Client: The target is a bacterial enoyl-(acyl carrier protein) reductase, with this sequence: MGQASYSSSKAGVVGLTLPLARELARHGIRVMTIAPGVFATPMMESIPEKAREQLEAGVPYPKRLGAPNEFAKLVTHIIDNAYLNGEVIRLDGAIRMV

The starting minibinder is: QDWELEDDGGGRIVILIVLFPHEGHPDVAVVTIVAIRIDDDGITITPMRVIRLRREDEEEREAERRAEAQALFFFSEVKKEYKARR

Predicted complex (target, then binder):
Amino acid sequence: MGQASYSSSKAGVVGLTLPLARELARHGIRVMTIAPGVFATPMMESIPEKAREQLEAGVPYPKRLGAPNEFAKLVTHIIDNAYLNGEVIRLDGAIRMV
Amino acid sequence: QDWELEDDGGGRIVILIVLFPHEGHPDVAVVTIVAIRIDDDGITITPMRVIRLRREDEEEREAERRAEAQALFFFSEVKKEYKARR
């Protein structure tokens, strides 16, 4: 019941990216969305090792959690590459979140 | 006279929307929205909104605080990476 509501809300946020980018373009403002997968954060370091191994095995490539600087690299590239606008980028190693 | 976010240079402001998954629960998302202002001295990242896509009550407030801390951690990495490139 509530899971369908969450899925619809996530899709709604993704779907707003391009219209919002088009709306704000006349102000010189770009709009970008990132959907990260599972990353090696301090919070993730506190989970049991078996749980971490299962998460990593679920990442088709590179079979590990993302590194925080990989997120930072993408954001930096978005900043530096102005032709990226109104797009949604998954940064998740092709993990299946269903 | 107009809006402070509007810049004569164009493309100097990026609104970044991040759909963070909740700590090992891929069915739960936290939407973080920030404004990134780019100037000659570096970048300024201003939080605009944090939205939790959940249906629960009290545990939601604690999860929200943790999600905000996680977002701050990730954006501190962005500032470090941006400086390292310059």

All structures and outcomes here are model-based predictions, untested by experiment.

The first round makes E23D and R54F in the binder's loops. E23 rests on the target's M43, while R54 has no lasting contact. Would this variant hurt the binder's predicted grip?

Consultant: No, binding should hold steady in the model. D23 loses M43, and F54 lies against the target's S5, Y6 and S9. The changes may offset each other, or both matter little. The starting design remains the current lead.

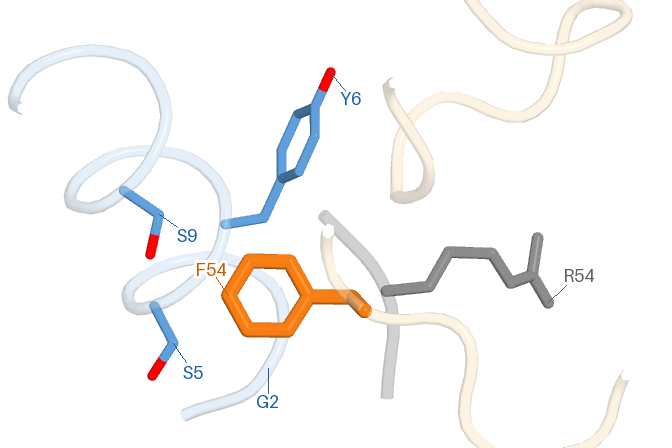
R54F beside the target's S5, Y6 and S9, with the old side chain gray, the new one orange and target residues blue. Each close-up shows one of several predicted models, with close polar atoms joined by dashes; a bond that most other predictions lack is treated as absent in the text.

Client: Next come G11A and R54S. G11, in a loop, shares a backbone hydrogen bond with the target's G28; R54 has no stable partner. Weaker or stronger?

Consultant: Neither, by prediction, so the current lead stays. A11 only grazes G28 and S54 finds no partner, suggesting that this hydrogen bond is dispensable.

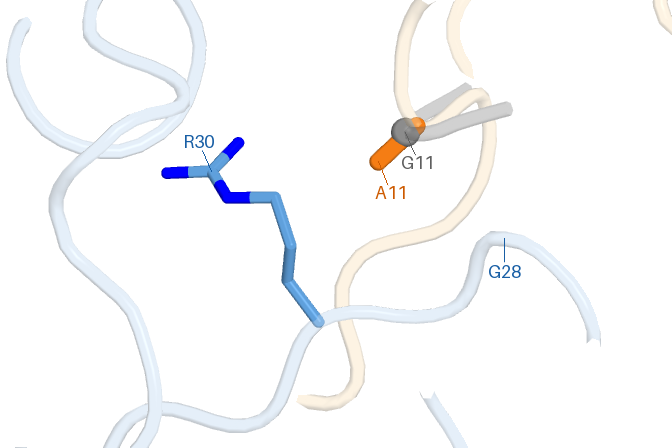
G11A with the target's G28 and R30.

Client: What about I38L, L53Y and F74K? I38 touches the target's I79, L53 its Y6, S9 and K10, and the helix residue F74 its F39, T41 and F71. Is this a stronger or weaker binder than the current lead?

Consultant: Weaker, as modelled, and it is dropped. L38 keeps I79, but Y53 loses K10 and K74 loses T41. A charge between the target's aromatic F39 and F71 is a plausible cost, though it isn't tested alone.

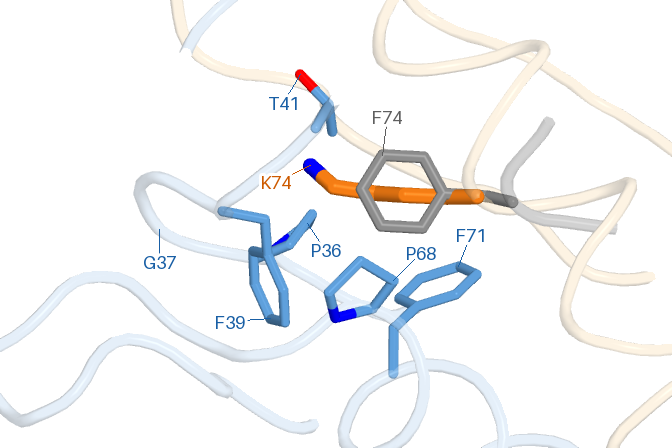
F74K among the target's F39, T41, P68 and F71.

Client: Do E23P and F74L render the binder less effective? E23 touches the target's M43, and F74 its F39, T41 and F71.

Consultant: No, it is predicted to be more effective, and becomes the current lead. P23 has no lasting contact, while L74 keeps all of phenylalanine's partners and adds the target's P68. The binder shifts, bringing its D27 and A29 to the target's K10. Leucine may fit this hydrophobic patch better, or proline may stiffen the loop.

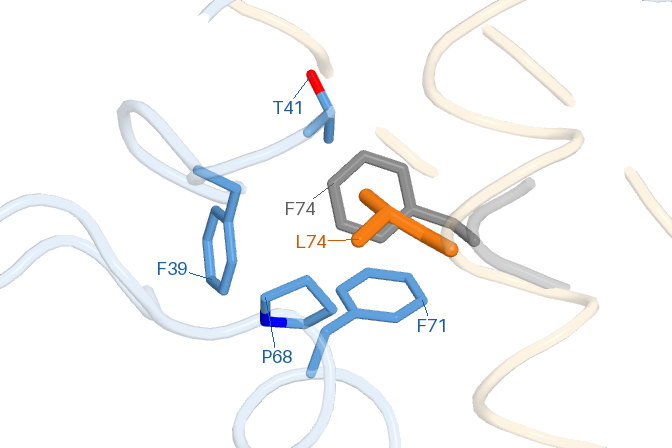
F74L with the target's F39, T41, P68 and F71.

Client: In the binder's first strand, V14 leans on the target's R30, while I15 touches its I29 and pairs backbones with R30 and M32. How do V14Q and I15V look for binding?

Consultant: Very poor; predicted binding deteriorates sharply, so both are discarded. Q14 hydrogen-bonds to R30 and reaches the target's I79, while V15 trades I29 for V31. The binder's I13 loses its backbone bond to R30, so the strand pairing may be fraying.

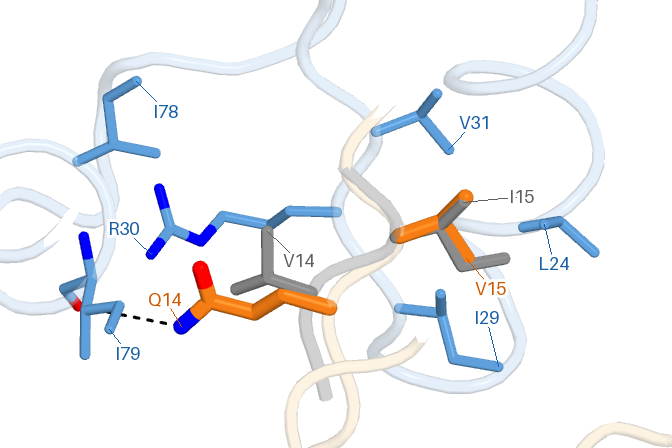
V14Q and I15V near the target's I29, R30, V31 and I79.

Client: The binder's D27, in a loop, has a backbone hydrogen bond with the target's K10, and I43, in the third strand, touches its I79. If we make D27E and I43T, do we lose affinity?

Consultant: Yes, predicted affinity falls, and the current lead stands. E27 merely brushes the target's S9 and K10, and T43 hardly reaches I79. The lost hydrogen bond or the more polar neighbor for I79 could be responsible.

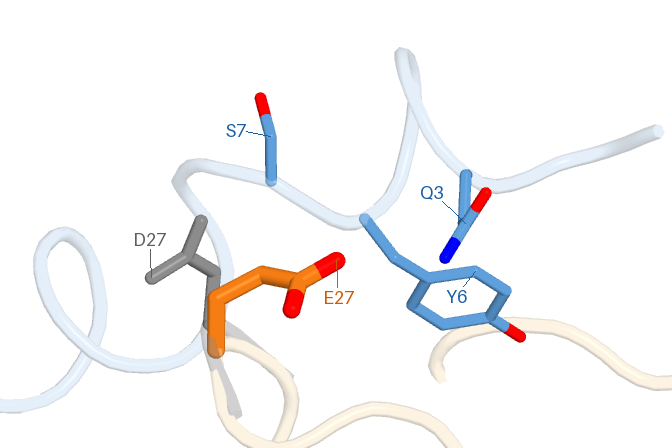
D27E near the target's Q3, Y6 and S7.

Client: Would L19M and I43M hurt the binder's grip? L19, in the first strand, touches the target's V13, T33 and A35 and pairs with its I34 backbone. I43 sits against the target's I79.

Consultant: No, modelled binding should hold steady, though neither mutation is adopted. M19 preserves leucine's contacts, as a similar hydrophobic residue might. M43 only skims I79, so close packing from this position seems optional.

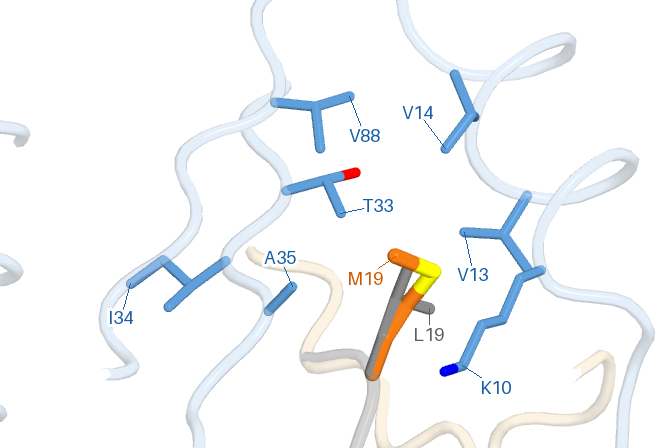
L19M with the target's V13, T33, I34 and A35.

Client: Now take L53Y and R66E. L53 has no stable contact in the current lead, and R66, on the helix, touches the target's M43. Weaker or stronger?

Consultant: Stronger, the predictions say, and both are carried forward. Y53 also lacks a stable partner and E66 still touches M43, so the contacts don't explain the gain. L53Y appeared in a weaker variant earlier, which shows how little a combination reveals about one mutation.

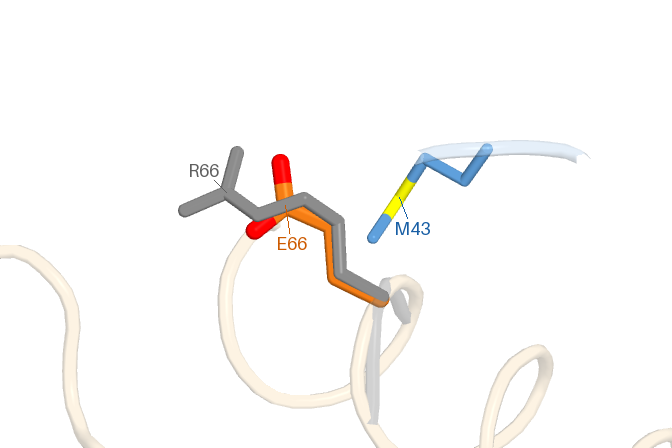
R66E beside the target's M43.

Client: Consider P21E, H25Y and E66Y. P21 ends the first strand against the target's G37 and M97, H25 has no firm contact, and E66 touches the target's M43. Stronger or weaker than the current lead?

Consultant: Stronger by prediction, making this the current lead. The binder shifts again. E21 forms a salt bridge with the target's K10 and keeps M97, Y66 covers its M43 and M44, and Y25 stays unpartnered. Paired charges and a ring against flexible methionines are both favorable chemistry, but their contributions can't be separated.

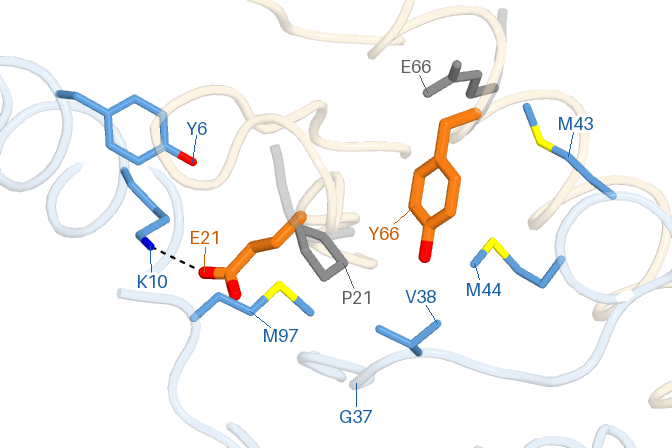
P21E and E66Y with the target's K10, M43, M44 and M97.

Client: Do A29T, Y66E and F73V render the binder less effective? A29, in the second strand, touches the target's Y6, Y66 its M43 and M44, and the helix residue F73 its T41, P42 and P68.

Consultant: Yes, less effective in the model, so we drop them. T29 touches the target's K10 instead, E66 loses M44, and V73 loses P68. Replacing the helix's rings with smaller side chains probably leaves that surface less well covered.

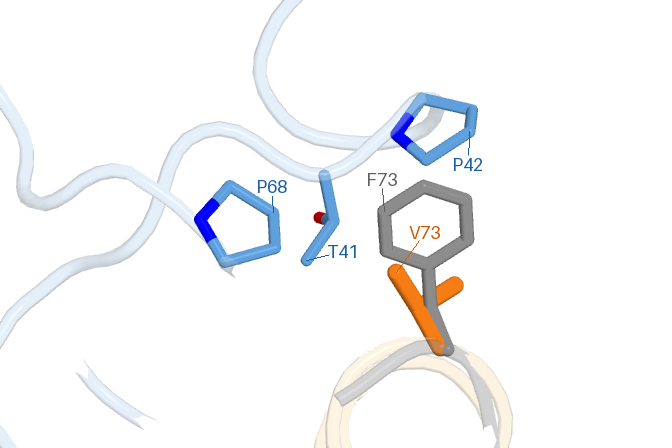
F73V with the target's T41, P42 and P68.

Client: How do L16Q, F73I and L74A look? L16, in the first strand, lies on the target's M32, I34 and V75. F73 touches its T41, P42 and P68, and L74 its F39, T41, P68 and F71.

Consultant: Very poor; computed binding deteriorates greatly, and none is kept. I73 retains its partners, but A74 reaches only F71. Q16 hydrogen-bonds to the M32 backbone and packs against I34 alone. A polar group in a greasy site and a gap beside alanine are both likely costs.

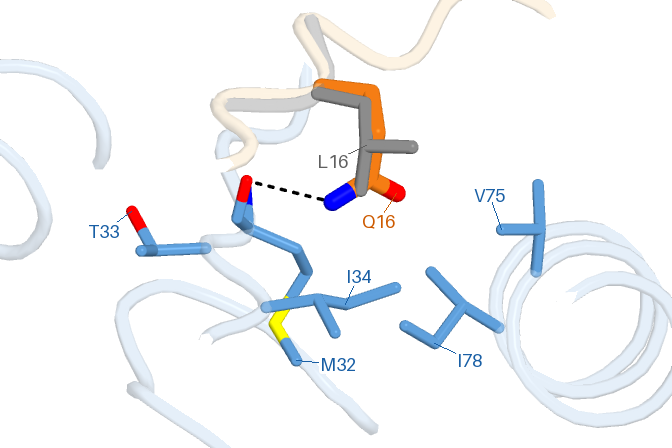
L16Q among the target's M32, I34 and V75.

Client: If we make Q70L and L74F, do we lose affinity? Q70, on the helix, hydrogen-bonds to the target's T41, and L74 contacts its F39, T41, P68 and F71.

Consultant: Yes, predicted affinity falls steeply, so the current lead stays. L70 touches T41 but its side chain cannot hydrogen-bond. F74 keeps leucine's partners, though the binder's F75 loses F71. The missing bond may matter, as may crowding by the ring, which would fit the earlier gain with F74L.

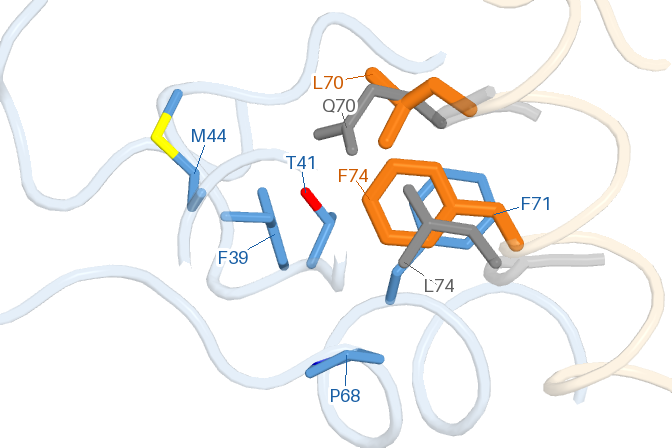
Q70L and L74F with the target's F39, T41, P68 and F71.

Client: Would I36V and Q70Y hurt the grip? I36, in the second strand, touches the target's I79, and Q70 hydrogen-bonds to its T41.

Consultant: Yes, they would greatly weaken modelled binding, and are rejected. V36 keeps I79. Y70 bonds to the target's backbone at G37 and F39 instead, and the binder's L74 loses T41. Both replacements of Q70 give up the T41 bond and fare badly, which implicates it, though neither comes alone.

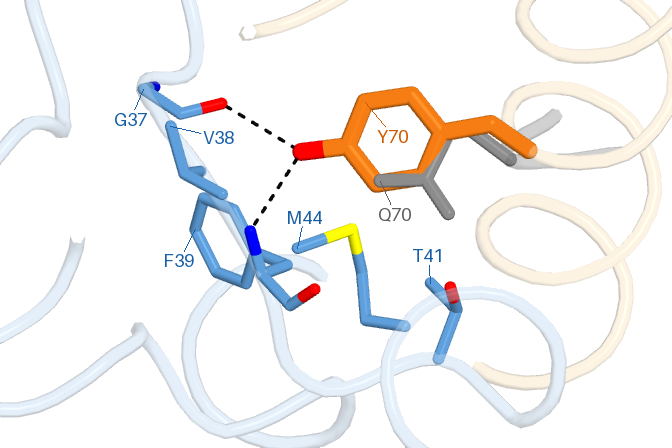
Q70Y near the target's G37, F39 and T41.

Client: Next are V28I and R85L. V28, in a loop, grazes the target's Y6, and R85, at the helix end, grazes its K73 and T76. Weaker or stronger?

Consultant: Neither, as predicted binding goes, and the current lead is unchanged. I28 just brushes Y6, and L85 just brushes T76. Both positions seem too peripheral to matter much.

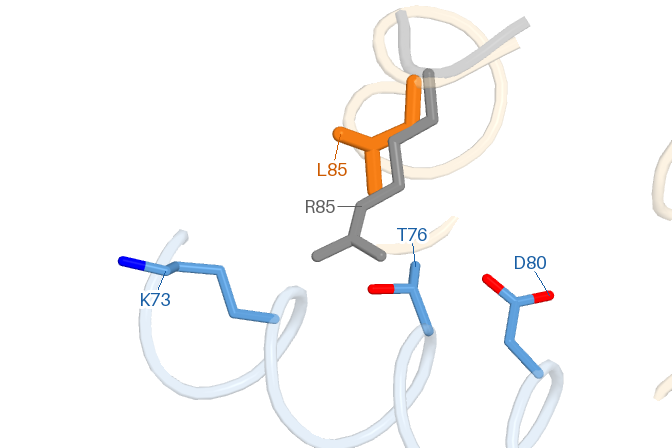
R85L near the target's K73, T76 and D80.

Client: The binder's D7, in a loop, lightly touches the target's H27 and G28, and R65, on the helix, its M43. Is the D7Q and R65H variant stronger or weaker than the current lead?

Consultant: Weaker, according to the model, so it is set aside. Q7 has no lasting contact and H65 still skims M43. Such small local changes don't explain the decline.

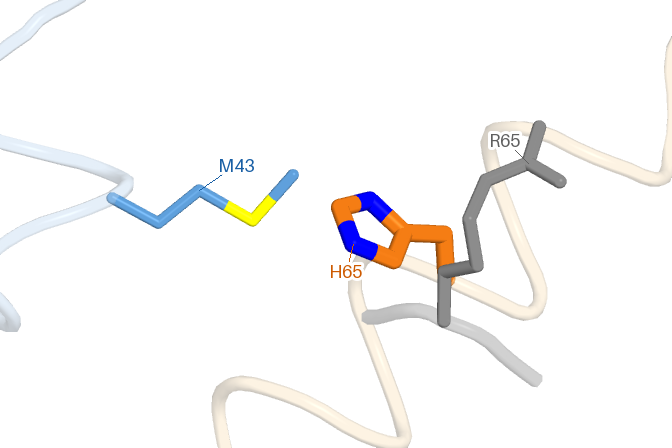
R65H beside the target's M43.

Client: Do I15F, V78I and E81F render the binder less effective? I15 touches the target's I29 and V31. On the helix, V78 touches its F71, A72 and V75, and E81 its A72.

Consultant: Yes, it is predicted to be less effective, and is discarded. F15 adds the target's L24, I78 keeps its partners, and F81 adds the target's N69, K73 and T76. Yet the binder's P26, I43 and F75 lose contacts, so the extra bulk may disturb the fit.

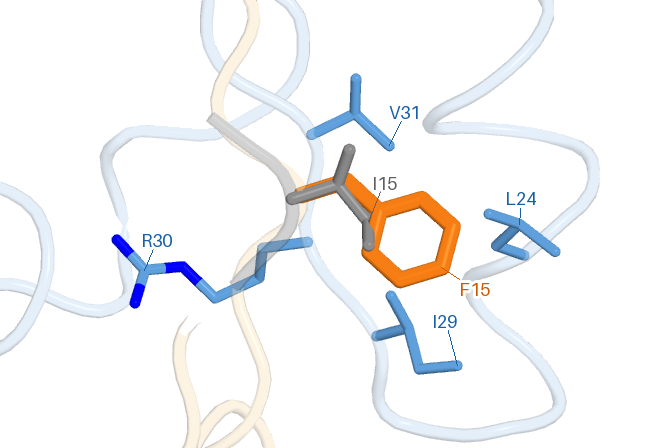
I15F with the target's L24, I29, R30 and V31.

Client: How do R65K and Y66K look for binding? R65 grazes the target's M43, while Y66 covers its M43 and M44.

Consultant: Poor; modelled binding deteriorates, and we keep the current lead. K65 has no stable partner, and K66 reaches only M43. Like arginine and glutamate here, lysine misses M44, which may be tyrosine's advantage.

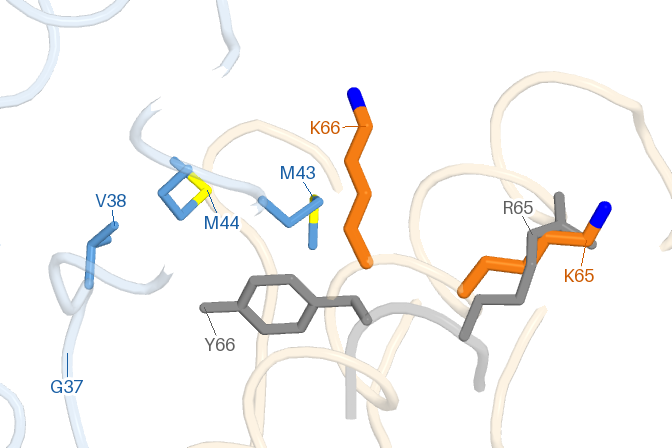
R65K and Y66K near the target's M43 and M44.

Client: If we make I15N and D27L, do we lose affinity? I15 packs against the target's I29 and V31 while pairing with its backbone, and D27 now touches its Y6.

Consultant: Yes, computed affinity falls, so neither is kept. L27 adds the target's Q3 and V98. N15 retains the backbone bonds but loses the packing. With valine, phenylalanine and asparagine all in weaker variants, this site appears to prefer isoleucine's size and hydrophobicity.

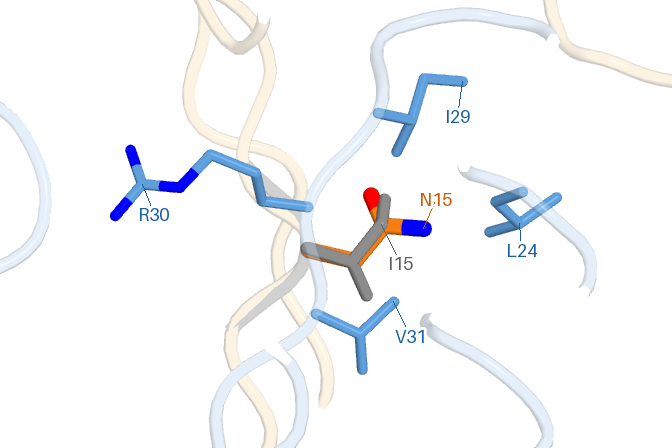
I15N with the target's I29, R30 and V31.

Client: Would V28S, R65Y and R85K hurt the grip? V28 only brushes the target's Y6, R65 its M43, and R85 its K73 and T76.

Consultant: No, predicted binding should hold steady, and the current lead remains. Y65 settles against M43, while S28 and K85 have no lasting contacts. These edge contacts apparently count for little.

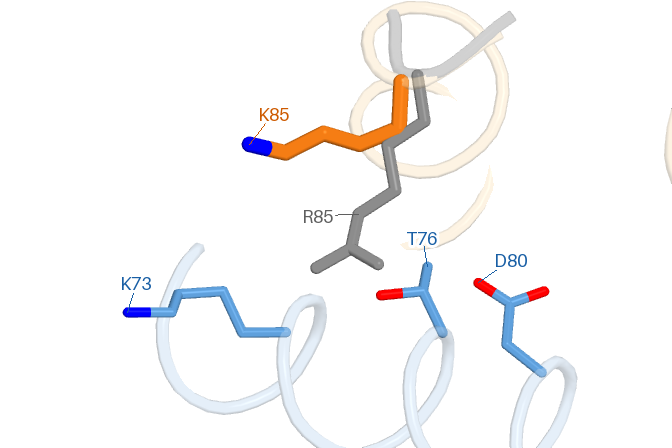
R85K near the target's K73, T76 and D80.

Client: Which design is best overall?

Consultant: The current lead, carrying P21E, E23P, H25Y, L53Y, R66Y and F74L. It is predicted to bind far better than the starting design, with a confidently modelled interface. Its sequence is: QDWELEDDGGGRIVILIVLFEHPGYPDVAVVTIVAIRIDDDGITITPMRVIRYRREDEEEREAERYAEAQALFLFSEVKKEYKARR

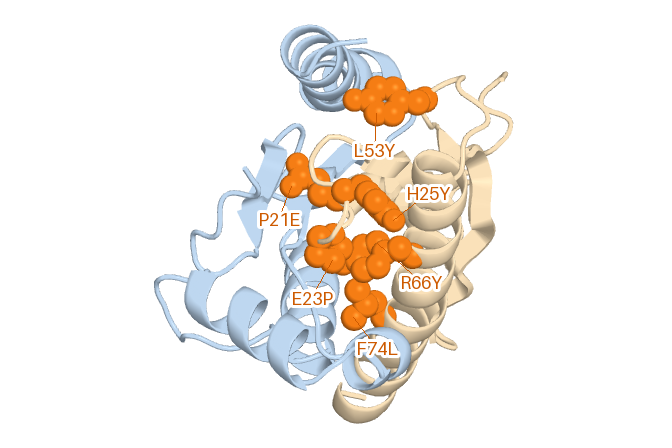
The whole final complex, with the target pale blue, the binder pale orange and side chains that differ from the start as orange spheres.

Client: What does this target want from a binder?

Consultant: The predictions favor a strand that pairs with the target's backbone at R30, M32 and I34, lined with medium-sized hydrophobic residues. The binder's I15 meets the target's I29 and V31, and L16 meets its M32, I34 and V75. Position 19 accepts leucine or methionine, and an acidic residue at 21 complements the target's K10.

Along the binder's helix, they favor an aromatic at 66 over the target's methionines, glutamine at 70 bonding to its T41, phenylalanine at 73 against its P42 and P68, and leucine at 74 against its F39 and F71. Binder positions 28, 54 and 85 look tolerant.

Because every mutation comes with others, these preferences are inferences. They argue against polar residues at 15 and 16, replacing Q70, a charge or a size change at 74, and adding bulk just to touch more of the target.